# An antibody Fv against a wheat pentatricopeptide-repeat domain

The binder covered a largely helical surface of a wheat (Triticum aestivum) protein, the pentacotripeptide-repeat region of a PRORP domain-containing protein. Aromatic and aliphatic side chains lay there among serines and acidic residues. All structures and binding effects described here were computed, and none was measured in a laboratory.

Target sequence: MMEHNGLTPDEQSYTVLTGALCKAGRREEAYSFLVRKGVPLTKIQYTTLIDGFSKAGNSDIAAALIESMVSEGCTPDKYTYSVLLHALCKQKKLREAFPILDQMTQRGIKCTTVAYTTLMNEMLREGKEDRAKRMFDEMVS

Starting Fv: VH: EVQLVESGGGLVQPGGSLRLSCAASGFSIIFFTMHWVRQAPGKGLEWVAATDLRTGRKTYADSVKGRFTISADTSKNTAYLQMNSLRAEDTAVYYCARGNPLAPGSMAYWGQGTLVTVSS VL: DIQMTQSPSSLSASVGDRVTITCRASQSIGRSLAWYQQKPGKAPKLLIYSANYLQSGVPSRFSGSRSGTDFTLTISSLQPEDFATYYCQQDYSISTFGQGTKVEIK

A model of the two together, with the target as the first chain:
């Protein structure tokens, strides 16, 4: 069963431990453990950590982890970015979303429609009508 | 609150060695790129070294390569700069800094600096 | 190494003035440029990263722009607390700083 996921037995154990530590609120320990193993994190491990840190309000860490994914040749997808963008909107950190959106555009990645809509609504609440229009144009293109 | 506190500066003779420490609080250094930047008295800024703890990647300015070693101890949340074969031109205030999450070569948080004087 | 040529080396200005500082890279660095403010006896403070993104907590009177290898920091209406030395920094390769621009009160 686990062989069909493309994971080695050691990687399956690390992934399970990462999930368990994240559920227990021990996200920093999970990351430290994975880094100590000395091999690049898998996409699943990154996504689990980014989601956990984003929801906990640690958007700096989540953004740093996205950059770590890219630097290791692991390509973030629209789900990875959308989780961070949604968390930033809930936390009223709209300014921090702009560089992430531009990075996605450079990589040819679009958010989910829900994430775009959430961001556009927040931009309008802050009086950033020109930015909201540019985002709408990007969403429909 | 994010804080970086450098220590270990002092007076040292040319050819000597010194180890600088950068104690971090308010964040875990394992997630970020840590930098050393120096500024000679009355002069501009010079980037010295960086370490990305998640990948183990370390980079150095040509002026210090082979003489300086950047490292860290995540259990103490502390970065280090080991300086060997010191020269008079290494005299400077040494700052520790944390990289910005999306642009890790840009340094969002800085310590107060520690002075290193290399003199006979 | 990539050289960053900053101009002017110093300038005098009055409160309320629009101030422009430029930095030219010796080769293409994309958007890999940051701007810092430094006051005497203090550590540098990041103002702008990736050419034009404003660091959290930095007033909106600061802005950055890029044209090819020429980068500009603009202070739209100079305030008393803006008298300082400003540095650009590239991080495209082994990082280097410009020589600095001192902004003095007229």
């Amino acid at each position: 069963m686990m062989e069909h996921n493309g994971l080695t037995p050691d990687e399956q154990s690390y992934t399970v431990l990462t999930g368990a530590l994240c559920k227990a609120g021990r996200r920093e320990e999970a990351y430290s453990f994975l880094v100590r193993k000395g091999v690049p994190l898998t996409k699943i491990q990154y996504t689990t950590l980014i989601d956990g840190f984003s929801k906990a309000g640690n958007s700096d860490i989540a953004a740093a982890l996205i950059e770590s994914m890219v630097s290791e040749g692991c390509t973030p997808d629209k789900y990875t970015y959308s989780v961070l963008l949604h968390a930033l909107c809930k936390q009223k950190k709209l300014r921090e979303a702009f560089p992430i959106l531009d990075q996605m555009t450079q990589r040819g990645i679009k958010c989910t429609t829900v994430a775009y809509t959430t961001l556009m609504n927040e931009m309008l609440r802050e009086g950033k009508e020109d930015r909201a229009k540019r985002m709408f144009d990007e969403m429909v293109s | 609150e994010v804080q970086l506190v450098e220590s270990g500066g002092g007076l040292v003779q040319p050819g000597g060695s010194l180890r600088l420490s950068c104690a971090a609080s308010g964040f875990s250094i394992i997630f970020f790129t840590m930098h050393w930047v120096r500024q000679a008295p009355g002069k501009g800024l010079e980037w010295v070294a960086a370490t990305d703890l998640r990948t183990g990647r370390k980079t150095y300015a040509d002026s210090v390569k082979g003489r300086f070693t950047i490292s860290a101890d995540t259990s103490k949340n502390t970065a280090y700069l080991q300086m060997n074969s010191l020269r008079a031109e290494d005299t400077a205030v040494y700052y520790c800094a944390r990289g910005n999450p999306l642009a890790p070569g840009s340094m969002a948080y800085w310590g107060q600096g520690t002075l290193v004087t290399v003199s006979s | 190494d990539i050289q960053m040529t900053q101009s002017p080396s110093s300038l005098s200005a009055s409160v309320g003035d629009r101030v422009t500082i430029t930095c030219r890279a010796s080769q293409s660095i994309g958007r890999s440029l940051a701007w810092y403010q430094q006051k005497p006896g203090k550590a540098p403070k990041l103002l702008i990263y990736s050419a034009n993104y404003l660091q959290s907590g930095v007033p909106s009177r600061f802005s950055g722009s890029r044209s090819g290898t020429d980068f500009t920091l603009t202070i739209s209406s100079l305030q008393p607390e803006d008298f300082a030395t400003y540095y650009c920094q590239q991080d495209y390769s082994i990082s280097t700083f410009g020589q600095g621009t001192k902004v003095e009160i007229k």

Binder residues are marked HC (heavy chain) or LC (light chain) and numbered sequentially along each chain. Unmarked residues belong to the target. Each variant was compared with the parent sequence, the most favorable design at that point.

## CDR-H1 and CDR-H2 at the Tyr31 patch

HC I30F with HC L53G: predicted binding deteriorated sharply versus the parent sequence. HC Ile30 had rested against Tyr31, Ser32 and Val35, while HC Leu53 only grazed Val35. The variant could not be placed reliably on the target, so its contacts were unknown. A rigid ring may have crowded the isoleucine's site, or glycine may have loosened CDR-H2.

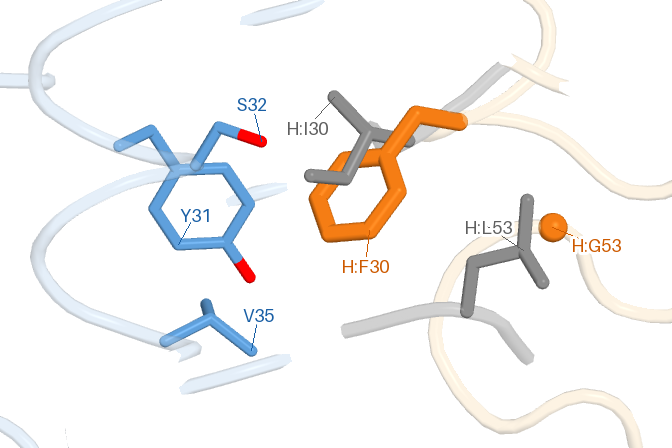
HC I30F and HC L53G near Tyr31, Ser32 and Val35, with old side chains in gray, new ones in orange and target residues in blue. Each close-up shows one of several predicted models, with close polar atoms joined by dashes; the discussion ignores those that don't recur across predictions.

The modeled complex suggested that HC I30W with HC F31R greatly loosened binding. HC Phe31 had occupied a mostly hydrophobic patch formed by Glu28, Tyr31, Phe53, Ile61 and Leu65. No dependable binding geometry emerged. Arginine would bring a charge into that patch and tryptophan much more bulk beside it, and either could have been responsible.

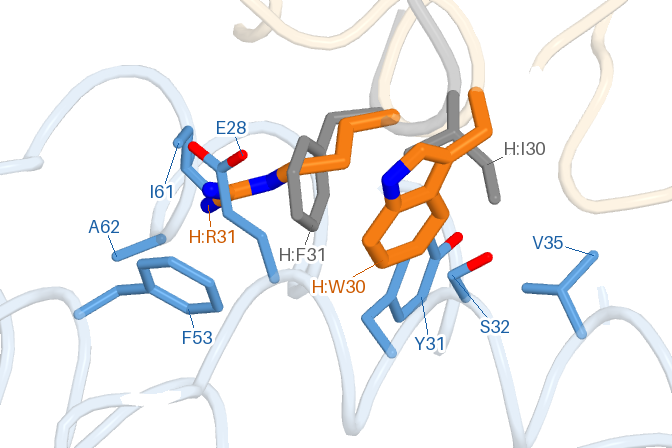
HC F31R and HC I30W overlaid on the earlier pose, near Glu28, Tyr31, Val35, Phe53 and Ile61.

Introducing HC F31E and HC R54Y gave far looser predicted binding. HC Arg54 had leaned on Tyr31 and hydrogen-bonded to Ser68 and Ser71. The variant's position was uncertain, but glutamate seemed a poor match for a nonpolar patch bordered by acidic Glu28, and tyrosine lacked arginine's flexible reach.

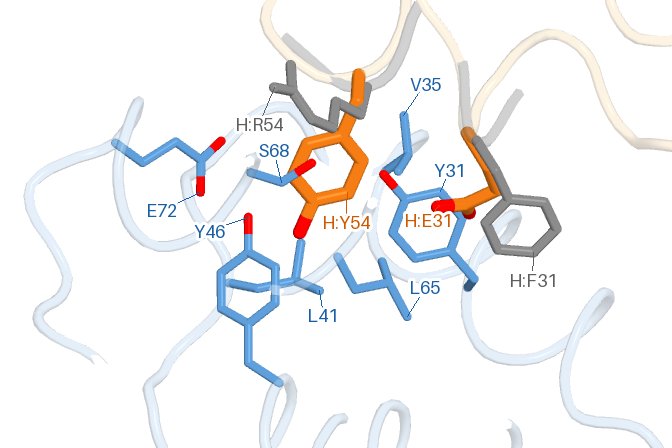
HC F31E and HC R54Y overlaid on the earlier pose, near Tyr31, Leu65, Ser68 and Glu72.

## The CDR-L2 and CDR-H3 side of the interface

When the binder took on LC S32A and LC Y53F, the result was essentially no change in predicted binding. LC position 32 made no lasting contact with either side chain. LC Phe53 still lay against Pro99 and Asp102 but lost the tyrosine's hydrogen bond to Asp102, suggesting that the hydroxyl was dispensable here. The parent sequence was kept.

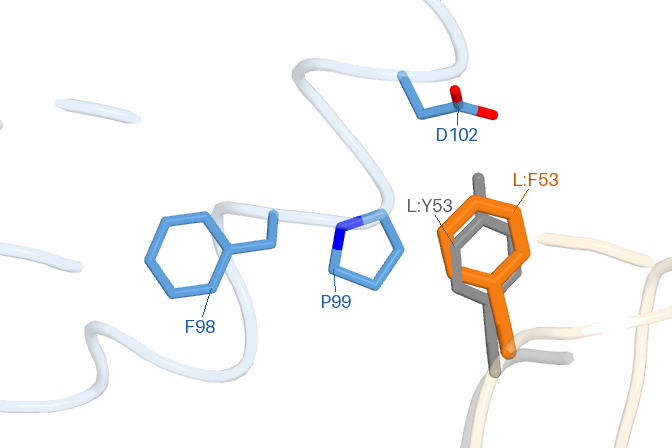
LC Y53F beside Phe98, Pro99 and Asp102.

For the variant with HC P101V and LC L54I, predicted affinity decreased. HC Val101 met Asp60, Ala63 and Ala64 as proline had, but LC Ile54 only brushed Arg95, which the leucine had lain against. HC Arg54 gained a hydrogen bond to the Ala64 backbone while losing its packing against Ser68. HC Phe32 lost contact with Ala64, and HC Leu102 with Ala63. Proline's rigidity may have helped to position these neighbors, although the LC change could also have contributed.

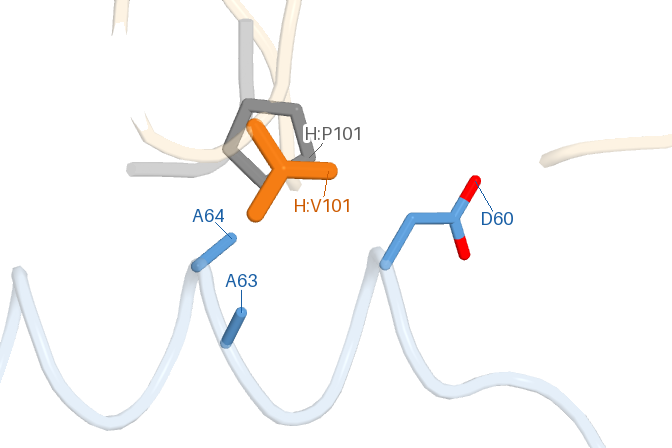
HC P101V beside Asp60, Ala63 and Ala64.

HC R54V with LC Y53I: computed binding deteriorated severely, and the complex could not be modeled with confidence. Valine could not reproduce the arginine's hydrogen bonds to Ser68 and Ser71, and isoleucine removed the ring that had covered Pro99 and Asp102. Weakening two separate parts of the interface at once was a plausible cause.

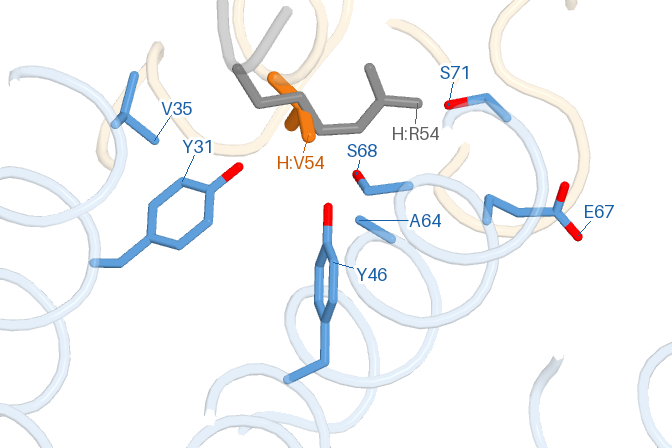
HC R54V overlaid on the earlier pose, near Tyr31, Ser68 and Ser71.

## Around Tyr31 and Ser68

Modeling suggested that HC I30F with HC L53I loosened binding drastically, leaving no trustworthy pose. This time the light touch on Val35 from HC Leu53 was entrusted to a similar side chain, yet the outcome matched the glycine variant. That pointed toward the shared HC Phe30 as a poor fit against Tyr31, Ser32 and Val35, though it was never tested alone.

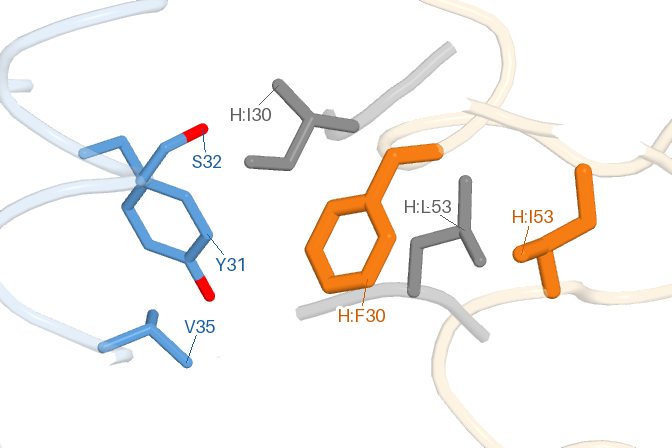
HC I30F and HC L53I near Tyr31, Ser32 and Val35.

With HC R54E and HC P101S introduced, predicted binding was much looser and the binder's placement unresolved. Glutamate reversed the charge of a residue near acidic Glu67 and Glu72, which may have caused repulsion. Serine also gave up the proline ring that had sat against Asp60, Ala63 and Ala64.

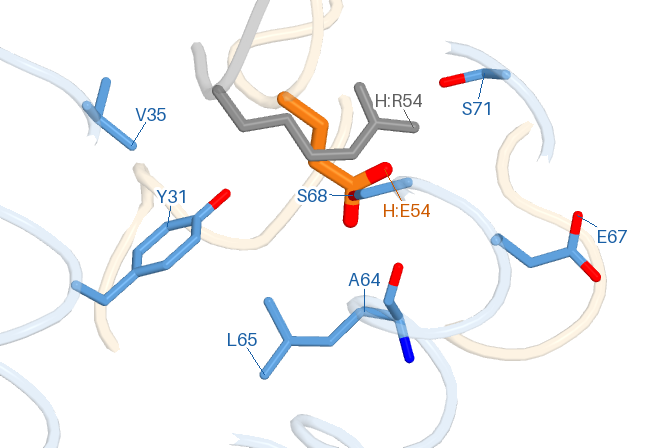
HC R54E overlaid on the earlier pose, near Tyr31, Glu67, Ser68 and Ser71.

Giving the binder HC I29V and HC R54N resulted in a predicted improvement in binding. HC position 29 had no stable target contact before or after. HC Asn54 stayed against Tyr31 and hydrogen-bonded to it and to Ser68, giving up the bond to Ser71. A compact amide apparently suited these hydroxyl-bearing residues.

Farther away, LC Arg31 gained a salt bridge to Asp102, HC Leu102 moved from Ala63 and Pro99 toward Glu96, and LC Tyr53 lost its packing against Asp102. The gain could not be assigned to either change alone. This variant became the parent sequence.

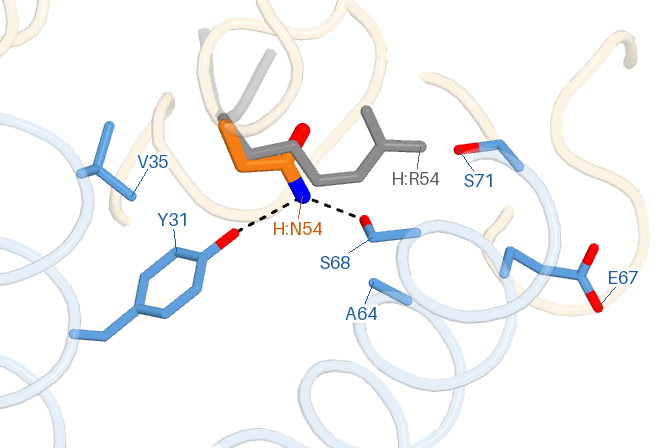
HC R54N near Tyr31, Ser68 and Ser71.

The predicted affinity of the HC F31L, LC Y53F variant fell steeply, with no reliable model of the complex. LC Tyr53 had been touching Phe98 and Pro99 and hydrogen-bonding to Asp102. Because losing its hydroxyl had been tolerated in an earlier background, HC F31L was the likelier cause. Leucine was hydrophobic but perhaps too small, and the wrong shape, to replace a flat ring among Tyr31, Phe53, Ile61 and Leu65.

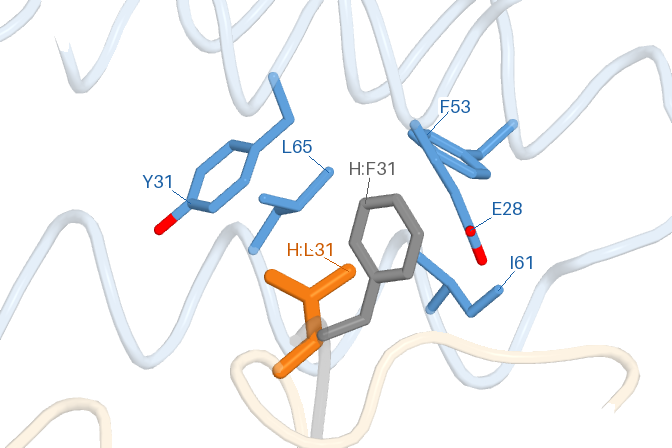
HC F31L among Glu28, Tyr31, Phe53, Ile61 and Leu65.

## CDR-H2 and the surrounding loops

HC R57S with LC L54H: predicted binding deteriorated heavily, and no convincing pose was found. In the parent sequence, HC Arg57 only skimmed Ser71 and LC Leu54 only skimmed Arg95. Such marginal contacts did not explain so large a loss.

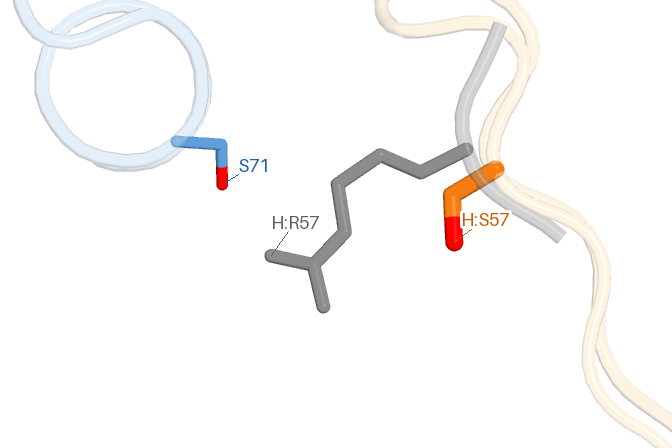
HC R57S near Ser71.

The calculations suggested that HC N54F with HC R98T loosened binding greatly. The variant's contacts could not be established. Phenylalanine could not supply the asparagine's hydrogen bonds to Tyr31 and Ser68, and threonine could not form the salt bridge that HC Arg98 had made with Asp60. Either loss may have mattered.

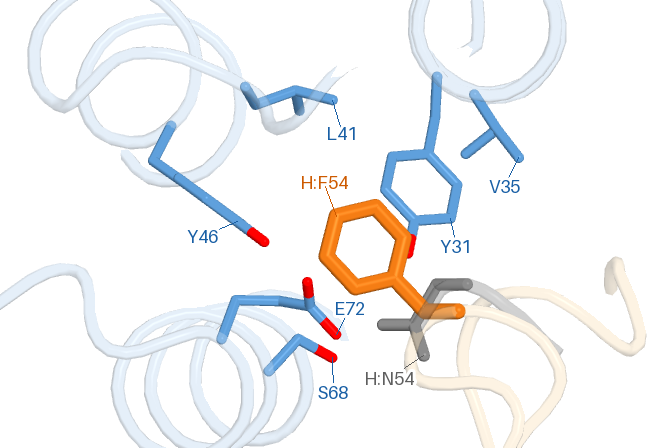
HC N54F near Tyr31, Leu41, Ser68 and Glu72.

Introducing HC T55R and HC L102I gave tighter predicted binding. HC Thr55 had simply touched Glu72, whereas the longer arginine lay along Ser71 and Glu72 and hydrogen-bonded to Ser71, bringing positive charge to an acidic stretch. HC Ile102 kept the contact with Ile100 and picked up Pro99, giving up Glu96 and a backbone hydrogen bond to Gln103. LC Tyr53 also settled back against Asp102. Both new side chains looked well matched to their surroundings, and the pair was carried into the new parent sequence.

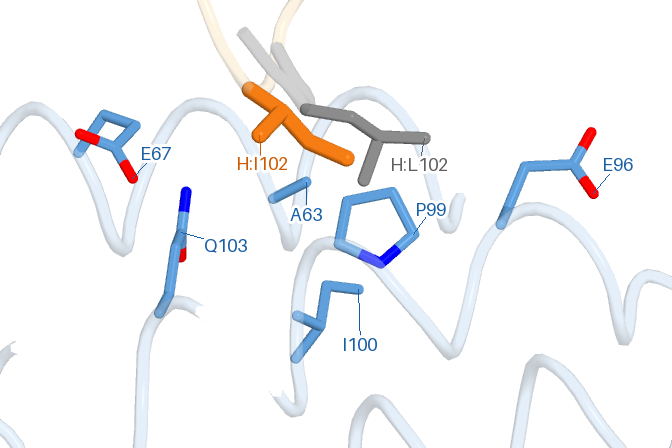
HC L102I near Glu96, Pro99, Ile100 and Gln103.

When the binder took on HC I30M and HC N100H, the result was no appreciable change in computed binding. HC Met30 kept Tyr31 and Ser32 and exchanged Val35 for Glu28, while HC position 100 still had no persistent contact. HC Ile102 gained Ala63 and Glu67, and LC Val58 formed a backbone hydrogen bond with Arg95, but HC Ser28 lost its hydrogen bond to Glu28 and HC Arg55 left Glu72. Flexible methionine seemed to fit where aromatic rings had not. Neither change was kept.

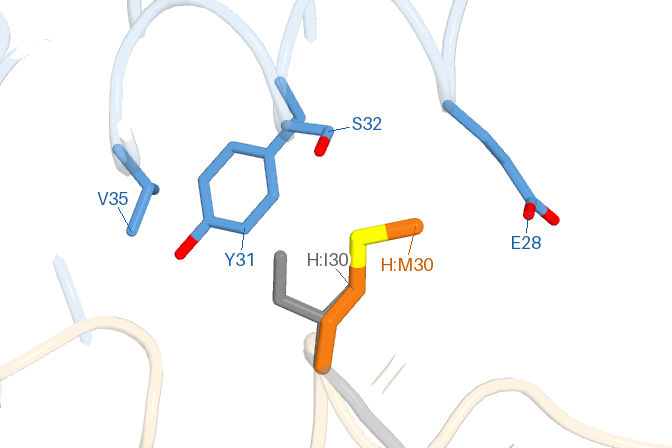
HC I30M beside Glu28, Tyr31, Ser32 and Val35.

With HC N54R and LC R31T, the variant's predicted affinity increased. The restored HC Arg54 gave up the asparagine's hydrogen bonds and took a different position from the starting arginine, lying against Tyr31 and Leu41 and forming a salt bridge with Glu72. HC Arg55 traded its packing against Ser71 and Glu72 for a salt bridge with Glu67. HC Ile102 gained Ala63, and LC Gln55 gained a backbone hydrogen bond with Arg95.

LC Arg31 had by then only grazed Gln106, and threonine made no consistent contact. The pairing of neighboring arginines with the glutamates may explain why arginine now fared better than asparagine, though the LC change was not tested separately. This variant became the parent sequence.

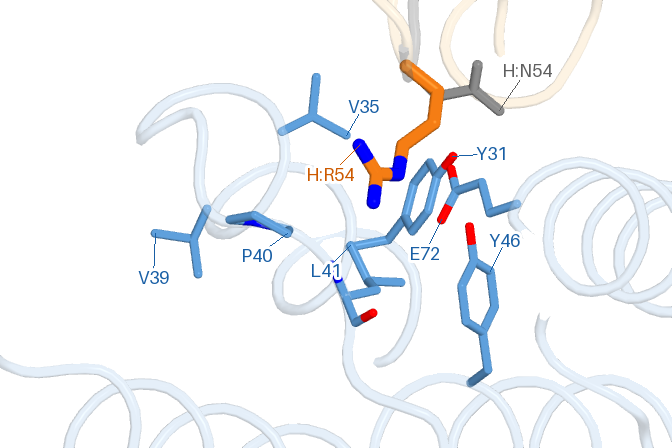
HC N54R near Tyr31, Val35, Leu41 and Glu72.

HC T33V with LC S32N: predicted binding held about steady. Neither position engaged the target consistently before or after. HC Arg54 shifted from Leu41 and Glu72 to a salt bridge with Glu67, contact with Ser68 and a hydrogen bond to the Ala64 backbone, suggesting that it had comparable alternative placements. The parent sequence was retained.

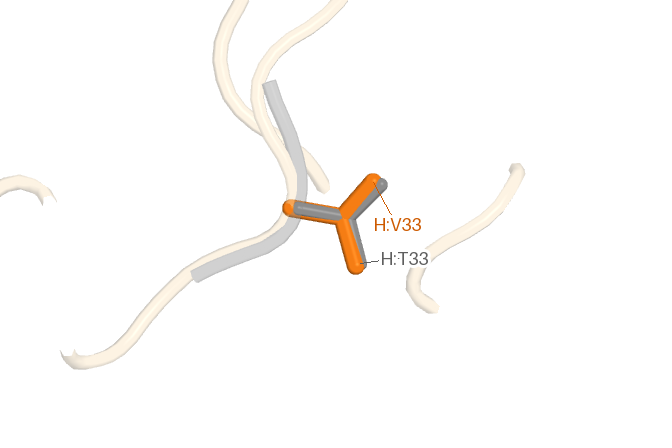
Close-up of HC T33V, with no target residue near enough to be drawn.

## The complete interface

The best design carried HC I29V, HC T55R, HC L102I and LC R31T, with HC position 54 back at arginine. Its interface was modeled with confidence, and it was predicted to bind far better than the starting Fv.

Final Fv: VH: EVQLVESGGGLVQPGGSLRLSCAASGFSVIFFTMHWVRQAPGKGLEWVAATDLRRGRKTYADSVKGRFTISADTSKNTAYLQMNSLRAEDTAVYYCARGNPIAPGSMAYWGQGTLVTVSS VL: DIQMTQSPSSLSASVGDRVTITCRASQSIGTSLAWYQQKPGKAPKLLIYSANYLQSGVPSRFSGSRSGTDFTLTISSLQPEDFATYYCQQDYSISTFGQGTKVEIK

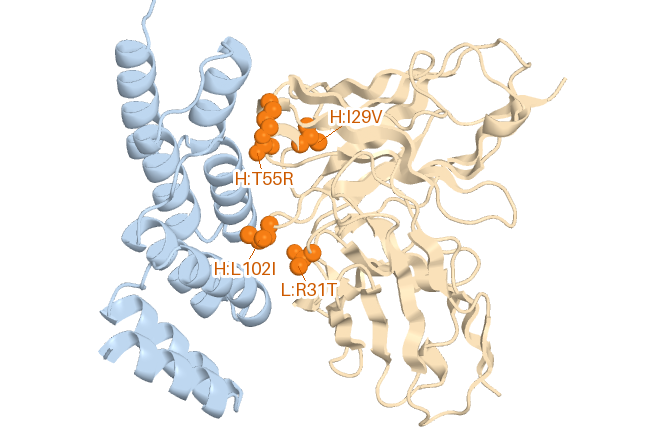
The whole final complex, with the target in pale blue, the binder in pale orange and side chains that differ from the start as orange spheres.

Because changes always came in pairs, preferences at single positions remained inferences. At the Tyr31, Phe53 and Ile61 patch, the predictions favored phenylalanine at HC 31, flanked by isoleucine or methionine at HC 30. Along the acidic middle of the surface, they favored arginines at HC 54 and HC 55 for Glu72 and Glu67, with asparagine a workable alternative at HC 54. They also favored keeping HC Arg98 opposite Asp60, and HC Phe32 and HC Pro101 against Asp60 and Ala64. Near Pro99 and Ile100, they favored a branched aliphatic side chain at HC 102, an aromatic ring at LC 53 and leucine at LC 54 beside Arg95.

The predictions argued against aromatic bulk at HC 30, charged side chains or leucine at HC 31, and aromatic, nonpolar or acidic side chains at HC 54. They also called for caution at HC 57 and LC 54, where even faint contacts did not make a pair of changes safe.